Nanobody substitutions at the interface with a bacterial CinA family protein

Target, a CinA family protein (possibly a single domain of it): MDELVKKLIANNLTIASCESLTGGLFAASLTKVSGVSKVYKGSLITYQNDAKIRLLGLFNEEIGRYGVISEYTASFMALKTKELLDVDIALSFTGNAGPDTLEGKKVGLVYIGICIKDKIKVFECNFNGNRDEIRNQSIDFAKKILLDYLSGKDLI

Starting binder, a 123-residue nanobody: QVQLVETGGGLVQAGGSLRLSCAASGSTLSGYFMGWFRQAPGKEREFVATIYWSTDFTYYADSVKGRFTISRDNGKNMVYLQMHSLKPEDTAIYYCAAQKGGGLTFPSRATYWGQGTQVTVSS

Predicted complex (target, then binder):
Amino acid sequence: MDELVKKLIANNLTIASCESLTGGLFAASLTKVSGVSKVYKGSLITYQNDAKIRLLGLFNEEIGRYGVISEYTASFMALKTKELLDVDIALSFTGNAGPDTLEGKKVGLVYIGICIKDKIKVFECNFNGNRDEIRNQSIDFAKKILLDYLSGKDLI
Amino acid sequence: QVQLVETGGGLVQAGGSLRLSCAASGSTLSGYFMGWFRQAPGKEREFVATIYWSTDFTYYADSVKGRFTISRDNGKNMVYLQMHSLKPEDTAIYYCAAQKGGGLTFPSRATYWGQGTQVTVSS
Repeated sequence: MDELVKKLIANNLTIASCESLTGGLFAASLTKVSGVSKVYKGSLITYQNDAKIRLLGLFNEEIGRYGVISEYTASFMALKTKELLDVDIALSFTGNAGPDTLEGKKVGLVYIGICIKDKIKVFECNFNGNRDEIRNQSIDFAKKILLDYLSGKDLI
Repeated sequence: QVQLVETGGGLVQAGGSLRLSCAASGSTLSGYFMGWFRQAPGKEREFVATIYWSTDFTYYADSVKGRFTISRDNGKNMVYLQMHSLKPEDTAIYYCAAQKGGGLTFPSRATYWGQGTQVTVSS
């Protein structure tokens, strides 16, 4: 996380997250870094469906059709968080950390959204391990993708 | 108040292409989801595609994915639906719609509707 925060400061880029399965773990990991307040504005913890509805404006019908473990919901979480917190970069984390299946979807299926400027990209990830391992892999993946972007790599 | 006017409908052969346009007026579109819905005879209005005005976020009904592309022109307040590989099943009245703040994948969520434009795909 130190390298990520240093690069965000150097590029004058602000960041926020919308976290479901990770429960704030990205924010907690990021805020261990001294000086992070220069770039980190905050996070929305949308753990339950109702929190996604109330905080983001997602509709019950959309949850019914697409589920919350989906490309659609990850996109919506990232784009709304970027708008609401007025940041340059917004991340979203929604998926199944286990131990049981959710929405008929397997343990370890995680959608990670990234909204930067006017672009949005969602990564469909299939992580292995227990609940803690899946949550930590989600954070590590997001960190890697952000570091790649900040080094000049194309997210598409 | 947002006003929406669709153009570009017509008769086209199966396998052909058509581009629909939706002119929006009366408000800035910042914060709006824009979209296309369609209604075939005797059927309910169904979702086709949506775009968030402020980003490149788009979403498509499964029946049109890979064949249709929604886009926007911020400077002209225009939304487009580029349709390729058209099938007789695509025959419908196509409606432009708008919704501020919430997603636009269900007809019940639209706040504003255009008058519609007819697309007829002959076999």

The target site comprised helical residues from E61 to E83, including Y66, Y72, F76 and L79, flanked by the G57–F59 loop and the C115–I120 strand and loop segment. Numbering is sequential along each chain rather than by an antibody scheme. All structures and changes in binding were computed by a structure prediction model, not measured. Each mutant was built on the current lead, initially the starting binder, and compared with it.

(1) R109D replaced a CDR3 arginine that rested against target F59. Predicted affinity fell sharply. The aspartate still reached F59 but lay near target E61 and E62, so repulsion between like charges was the likely cause.

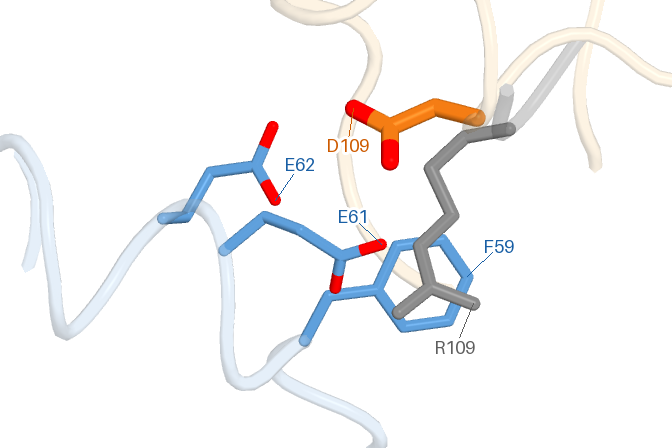
R109D beside target F59, E61 and E62, with the old side chain in gray, the new one in orange and target residues in blue. Dashes in these pictures mark polar contacts in a single prediction; only those that persist from model to model count as bonds in the text.

(2) D56S altered a CDR2 residue that lay against target K119 and hydrogen-bonded to the backbones of D118 and I120. Predicted affinity was essentially unchanged, and the lead was retained. Serine gave up K119 and I120 but preserved the backbone pairing with D118, which may matter more than the side chain.

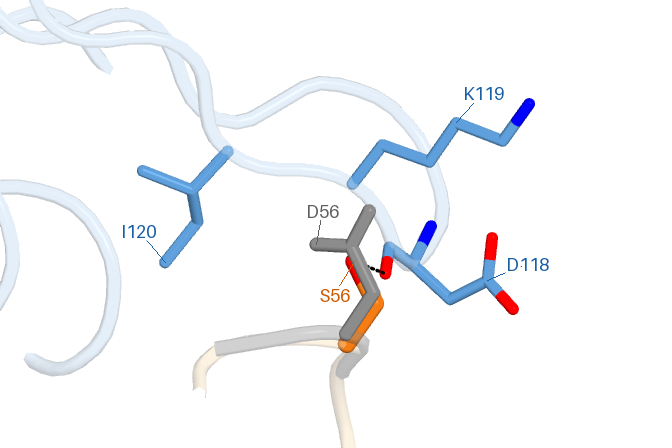
D56S with target D118, K119 and I120.

(3) F106D exchanged a CDR3 ring that lay across target E61, E62 and R65. The predicted effect was strongly negative, despite a new salt bridge between binder D56 and target K119. The packing at 106 was gone and a carboxylate now sat near E61; both probably contributed.

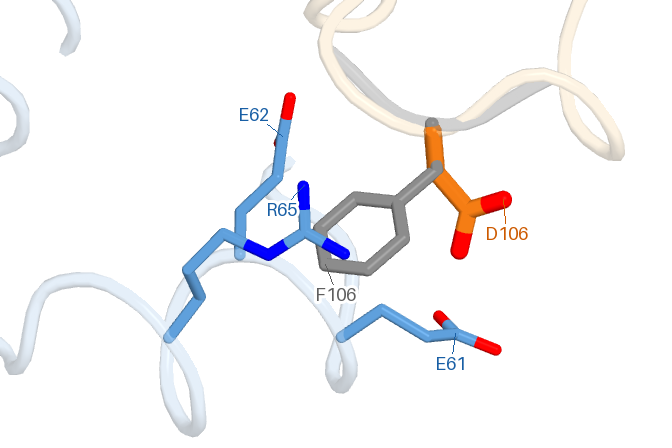
F106D with target E61, E62 and R65.

(4) F106G removed the same ring from E61, E62 and R65 without adding charge. This mutant came out far behind in the prediction. Glycine only grazed R65, suggesting that lost packing, perhaps with added loop flexibility, was costly even without repulsion.

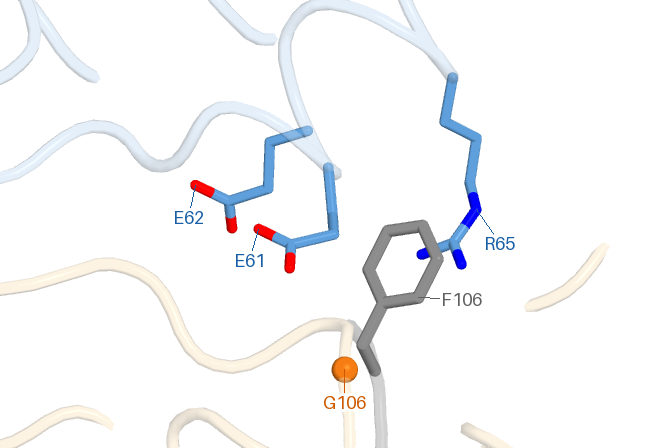
F106G with target E61, E62 and R65.

(5) D56E lengthened the acidic side chain facing target D118, K119 and I120. The modelled interaction stayed about as strong, and the substitution was not adopted. Glutamate lost the original contacts and sat near the like-charged D118, so even the backbone pairing appeared dispensable.

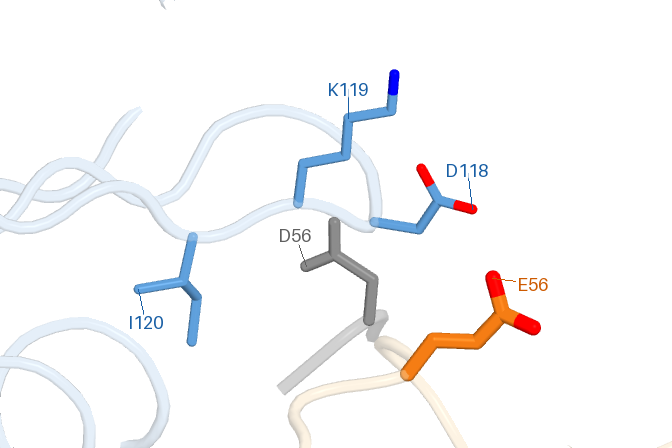
D56E with target D118, K119 and I120.

(6) Y59L changed a CDR2 tyrosine that leaned on target Y66 and Y72. Predicted affinity rose, and this mutant became the current lead. Leucine touched both rings, while binder F33 gained target L79 and binder T105 left Y72. The smaller hydrophobic side chain may have let the binder settle more snugly, although the contacts did not establish this.

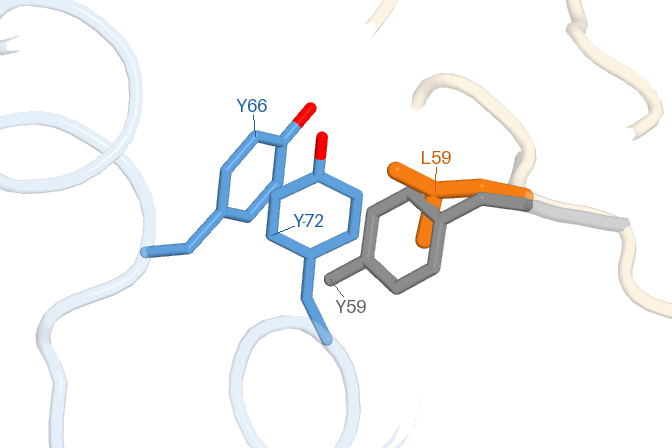
Y59L with target Y66 and Y72.

(7) G101Q added a side chain to a CDR3 glycine whose backbone hydrogen-bonded to target K80. The predicted effect was neutral, leaving the lead in place. Glutamine merely brushed target L56, G57 and K80. That bond disappeared, as did a salt bridge present in the lead between binder R109 and target E61. New packing of binder T55 and F106 on target L79 and F59, respectively, may have compensated.

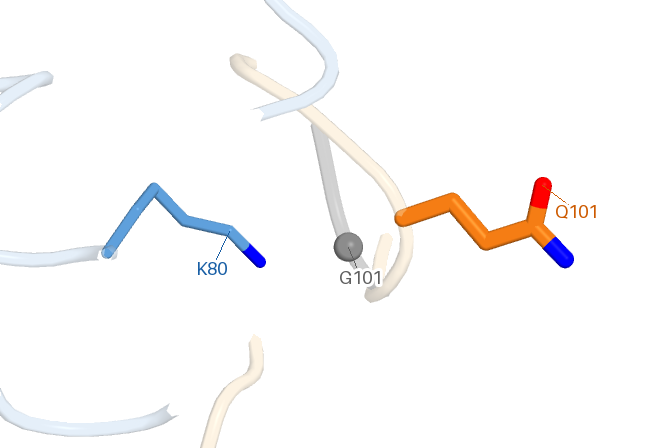
G101Q with target K80.

(8) F57N replaced a CDR2 phenylalanine seated against target Y72, S75 and L79. The modelled interaction became much weaker, and the binder could not be placed with confidence. A small polar amide was presumably a poor cover for this largely hydrophobic patch.

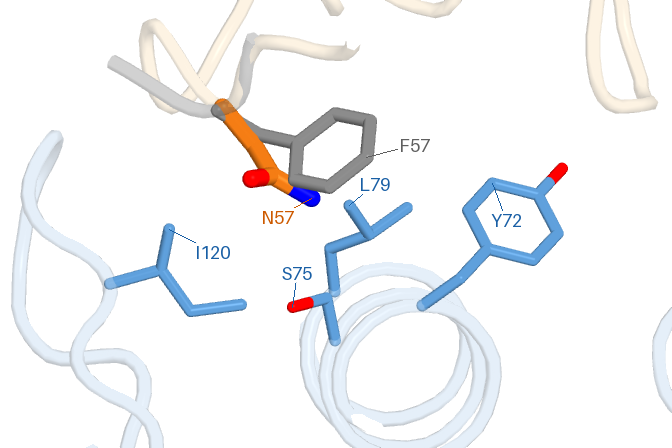
F57N, overlaid on the earlier design's pose, with target Y72, S75, L79 and I120.

(9) F33L substituted the CDR1 ring that met target F76 and L79. Predicted affinity dropped steeply, and no reliable binding geometry emerged. Because leucine is also hydrophobic, the size or flat shape of the ring probably mattered.

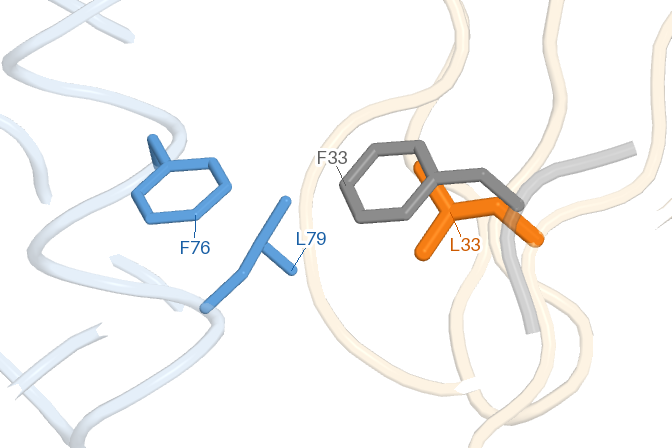
F33L with target F76 and L79.

(10) T55S removed a methyl group from a CDR2 residue touching target D118. The mutant came out behind in the prediction. Serine still touched D118, so the contacts left the difference unexplained; threonine's branched side chain may have steadied the loop.

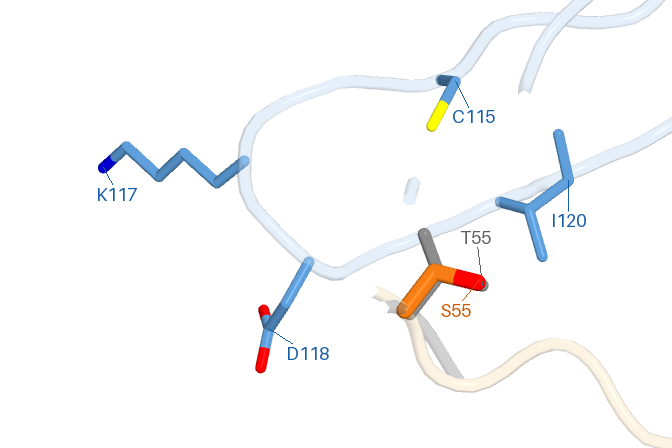
T55S with target C115, K117, D118 and I120.

(11) R109Y replaced the arginine that, in the current lead, contacted target F59 and formed a salt bridge with E61. The predicted effect was negative. Tyrosine lay against F59, E61 and E62 and hydrogen-bonded to E61, but binder T105 lost a backbone hydrogen bond to target R65. Together with R109D, this suggested that positive charge suited the acidic patch better than extra packing did.

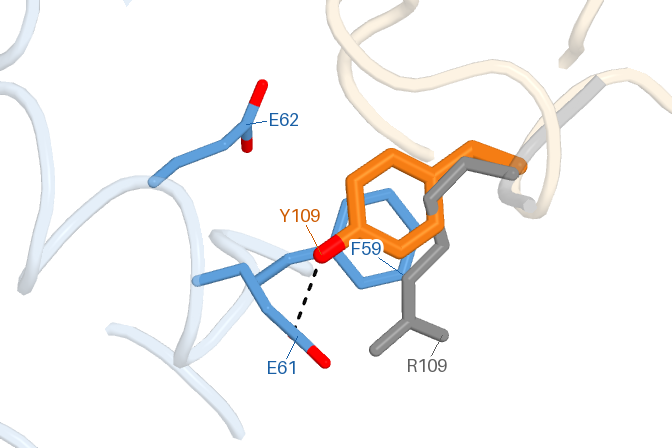
R109Y with target F59, E61 and E62.

(12) Y52G deleted a CDR2 side chain that packed against target L79 and hydrogen-bonded to E83. Predicted affinity fell substantially. Glycine made no consistent contact, and binder F33, F57 and G101 parted from target F76, Y72 and K80, respectively. New contacts by binder T55, T105 and R109 did not make up for this, implying that the tyrosine also helped position the surrounding interface.

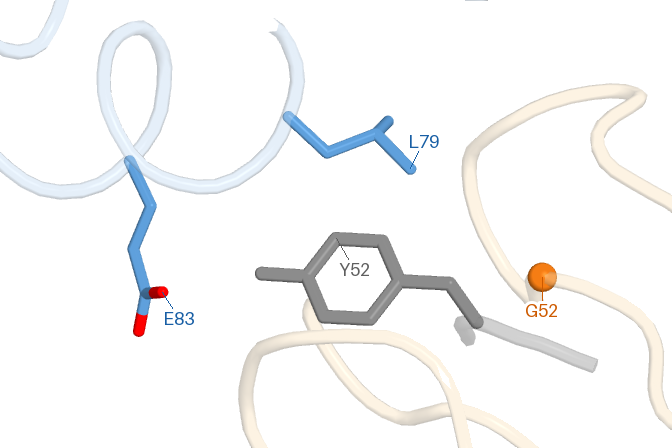
Y52G with target L79 and E83.

(13) G103L enlarged a CDR3 glycine that skimmed target F59, E62, Y72 and F76. The modelled interaction weakened greatly, with no dependable placement of the binder. There may have been no room for a side chain, or the loop may have needed glycine's backbone freedom.

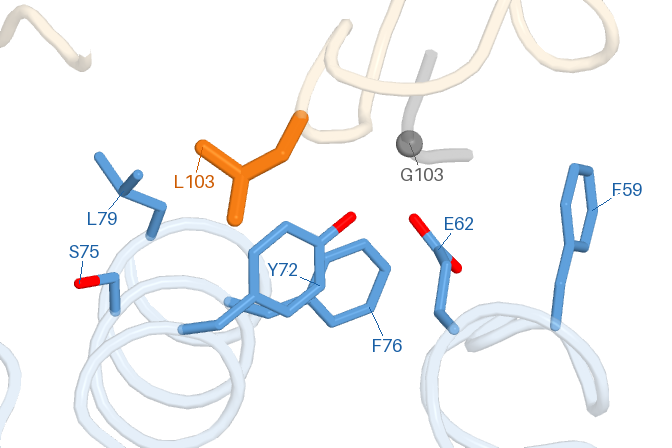
G103L with target F59, E62, Y72, S75, F76 and L79.

(14) L104Y changed the adjacent leucine, which made only slight contact with target E62. It came out ahead in the prediction and became the current lead, with Y59L retained. Tyrosine nestled against target Y72 and F76. The backbones of binder G102 and G103 gained hydrogen bonds to target G57 and E62, respectively, and binder T55 reached L79. The aromatic packing and reseated loop probably outweighed the contacts lost by binder F57 (target Y72), L59 (Y66) and G101 (K80).

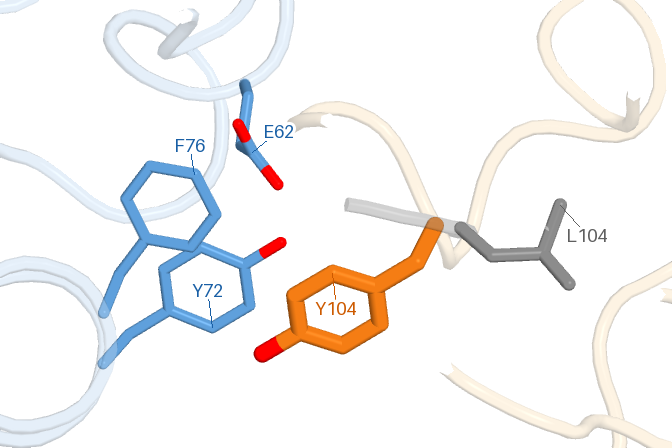
L104Y with target E62, Y72 and F76.

(15) F57W enlarged the ring that now rested on target S75, L79 and I120. The predicted effect was large and negative. Tryptophan kept those partners and added a hydrogen bond to S75, and binder D56 formed a salt bridge with target K119. These contacts did not account for the loss, though the bulkier indole may have fitted poorly.

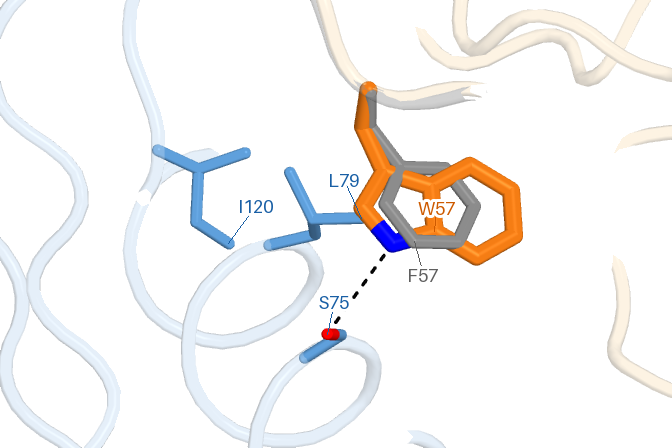
F57W with target S75, L79 and I120.

(16) F33I placed a β-branched side chain where phenylalanine contacted target F76 and L79. Predicted affinity fell markedly, and the model found no trustworthy arrangement of the complex. As with leucine, an aliphatic group seemed unable to stand in for the ring.

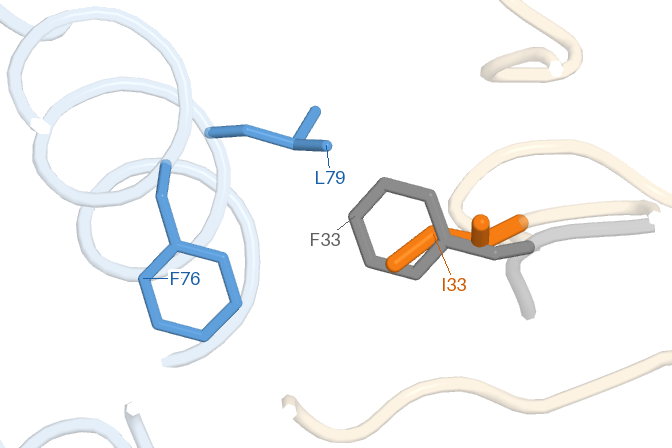
F33I with target F76 and L79.

The best design overall was Y59L+L104Y, which had a confidently modelled interface and came out far ahead of the starting binder in the prediction.

Final sequence: QVQLVETGGGLVQAGGSLRLSCAASGSTLSGYFMGWFRQAPGKEREFVATIYWSTDFTLYADSVKGRFTISRDNGKNMVYLQMHSLKPEDTAIYYCAAQKGGGYTFPSRATYWGQGTQVTVSS

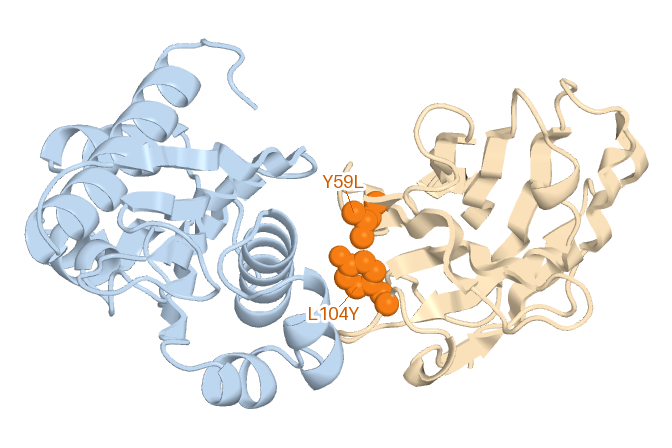
The final complex, with the target in pale blue, the binder in pale orange and the side chains differing from the start as orange spheres.

The predictions favored a binder that covered the target's Y72, F76 and L79 surface with well-fitted rings: phenylalanine at binder positions 33 and 57, and tyrosine at 52 and 104. Leucine was preferred to tyrosine at binder 59, beside target Y72. Near target F59, E61, E62 and R65, they favored the ring of binder F106 and arginine at 109. Glycine at 103 and threonine at 55 were worth keeping, whereas 56 and 101 tolerated the substitutions tried without predicted benefit.

The changes to avoid, on these predictions, were acidic side chains near target E61 and E62, loss of the rings at binder 33, 52, 57 or 106, and added bulk at 57 or 103. An extra hydrogen bond or salt bridge did not by itself ensure a stronger modelled interaction.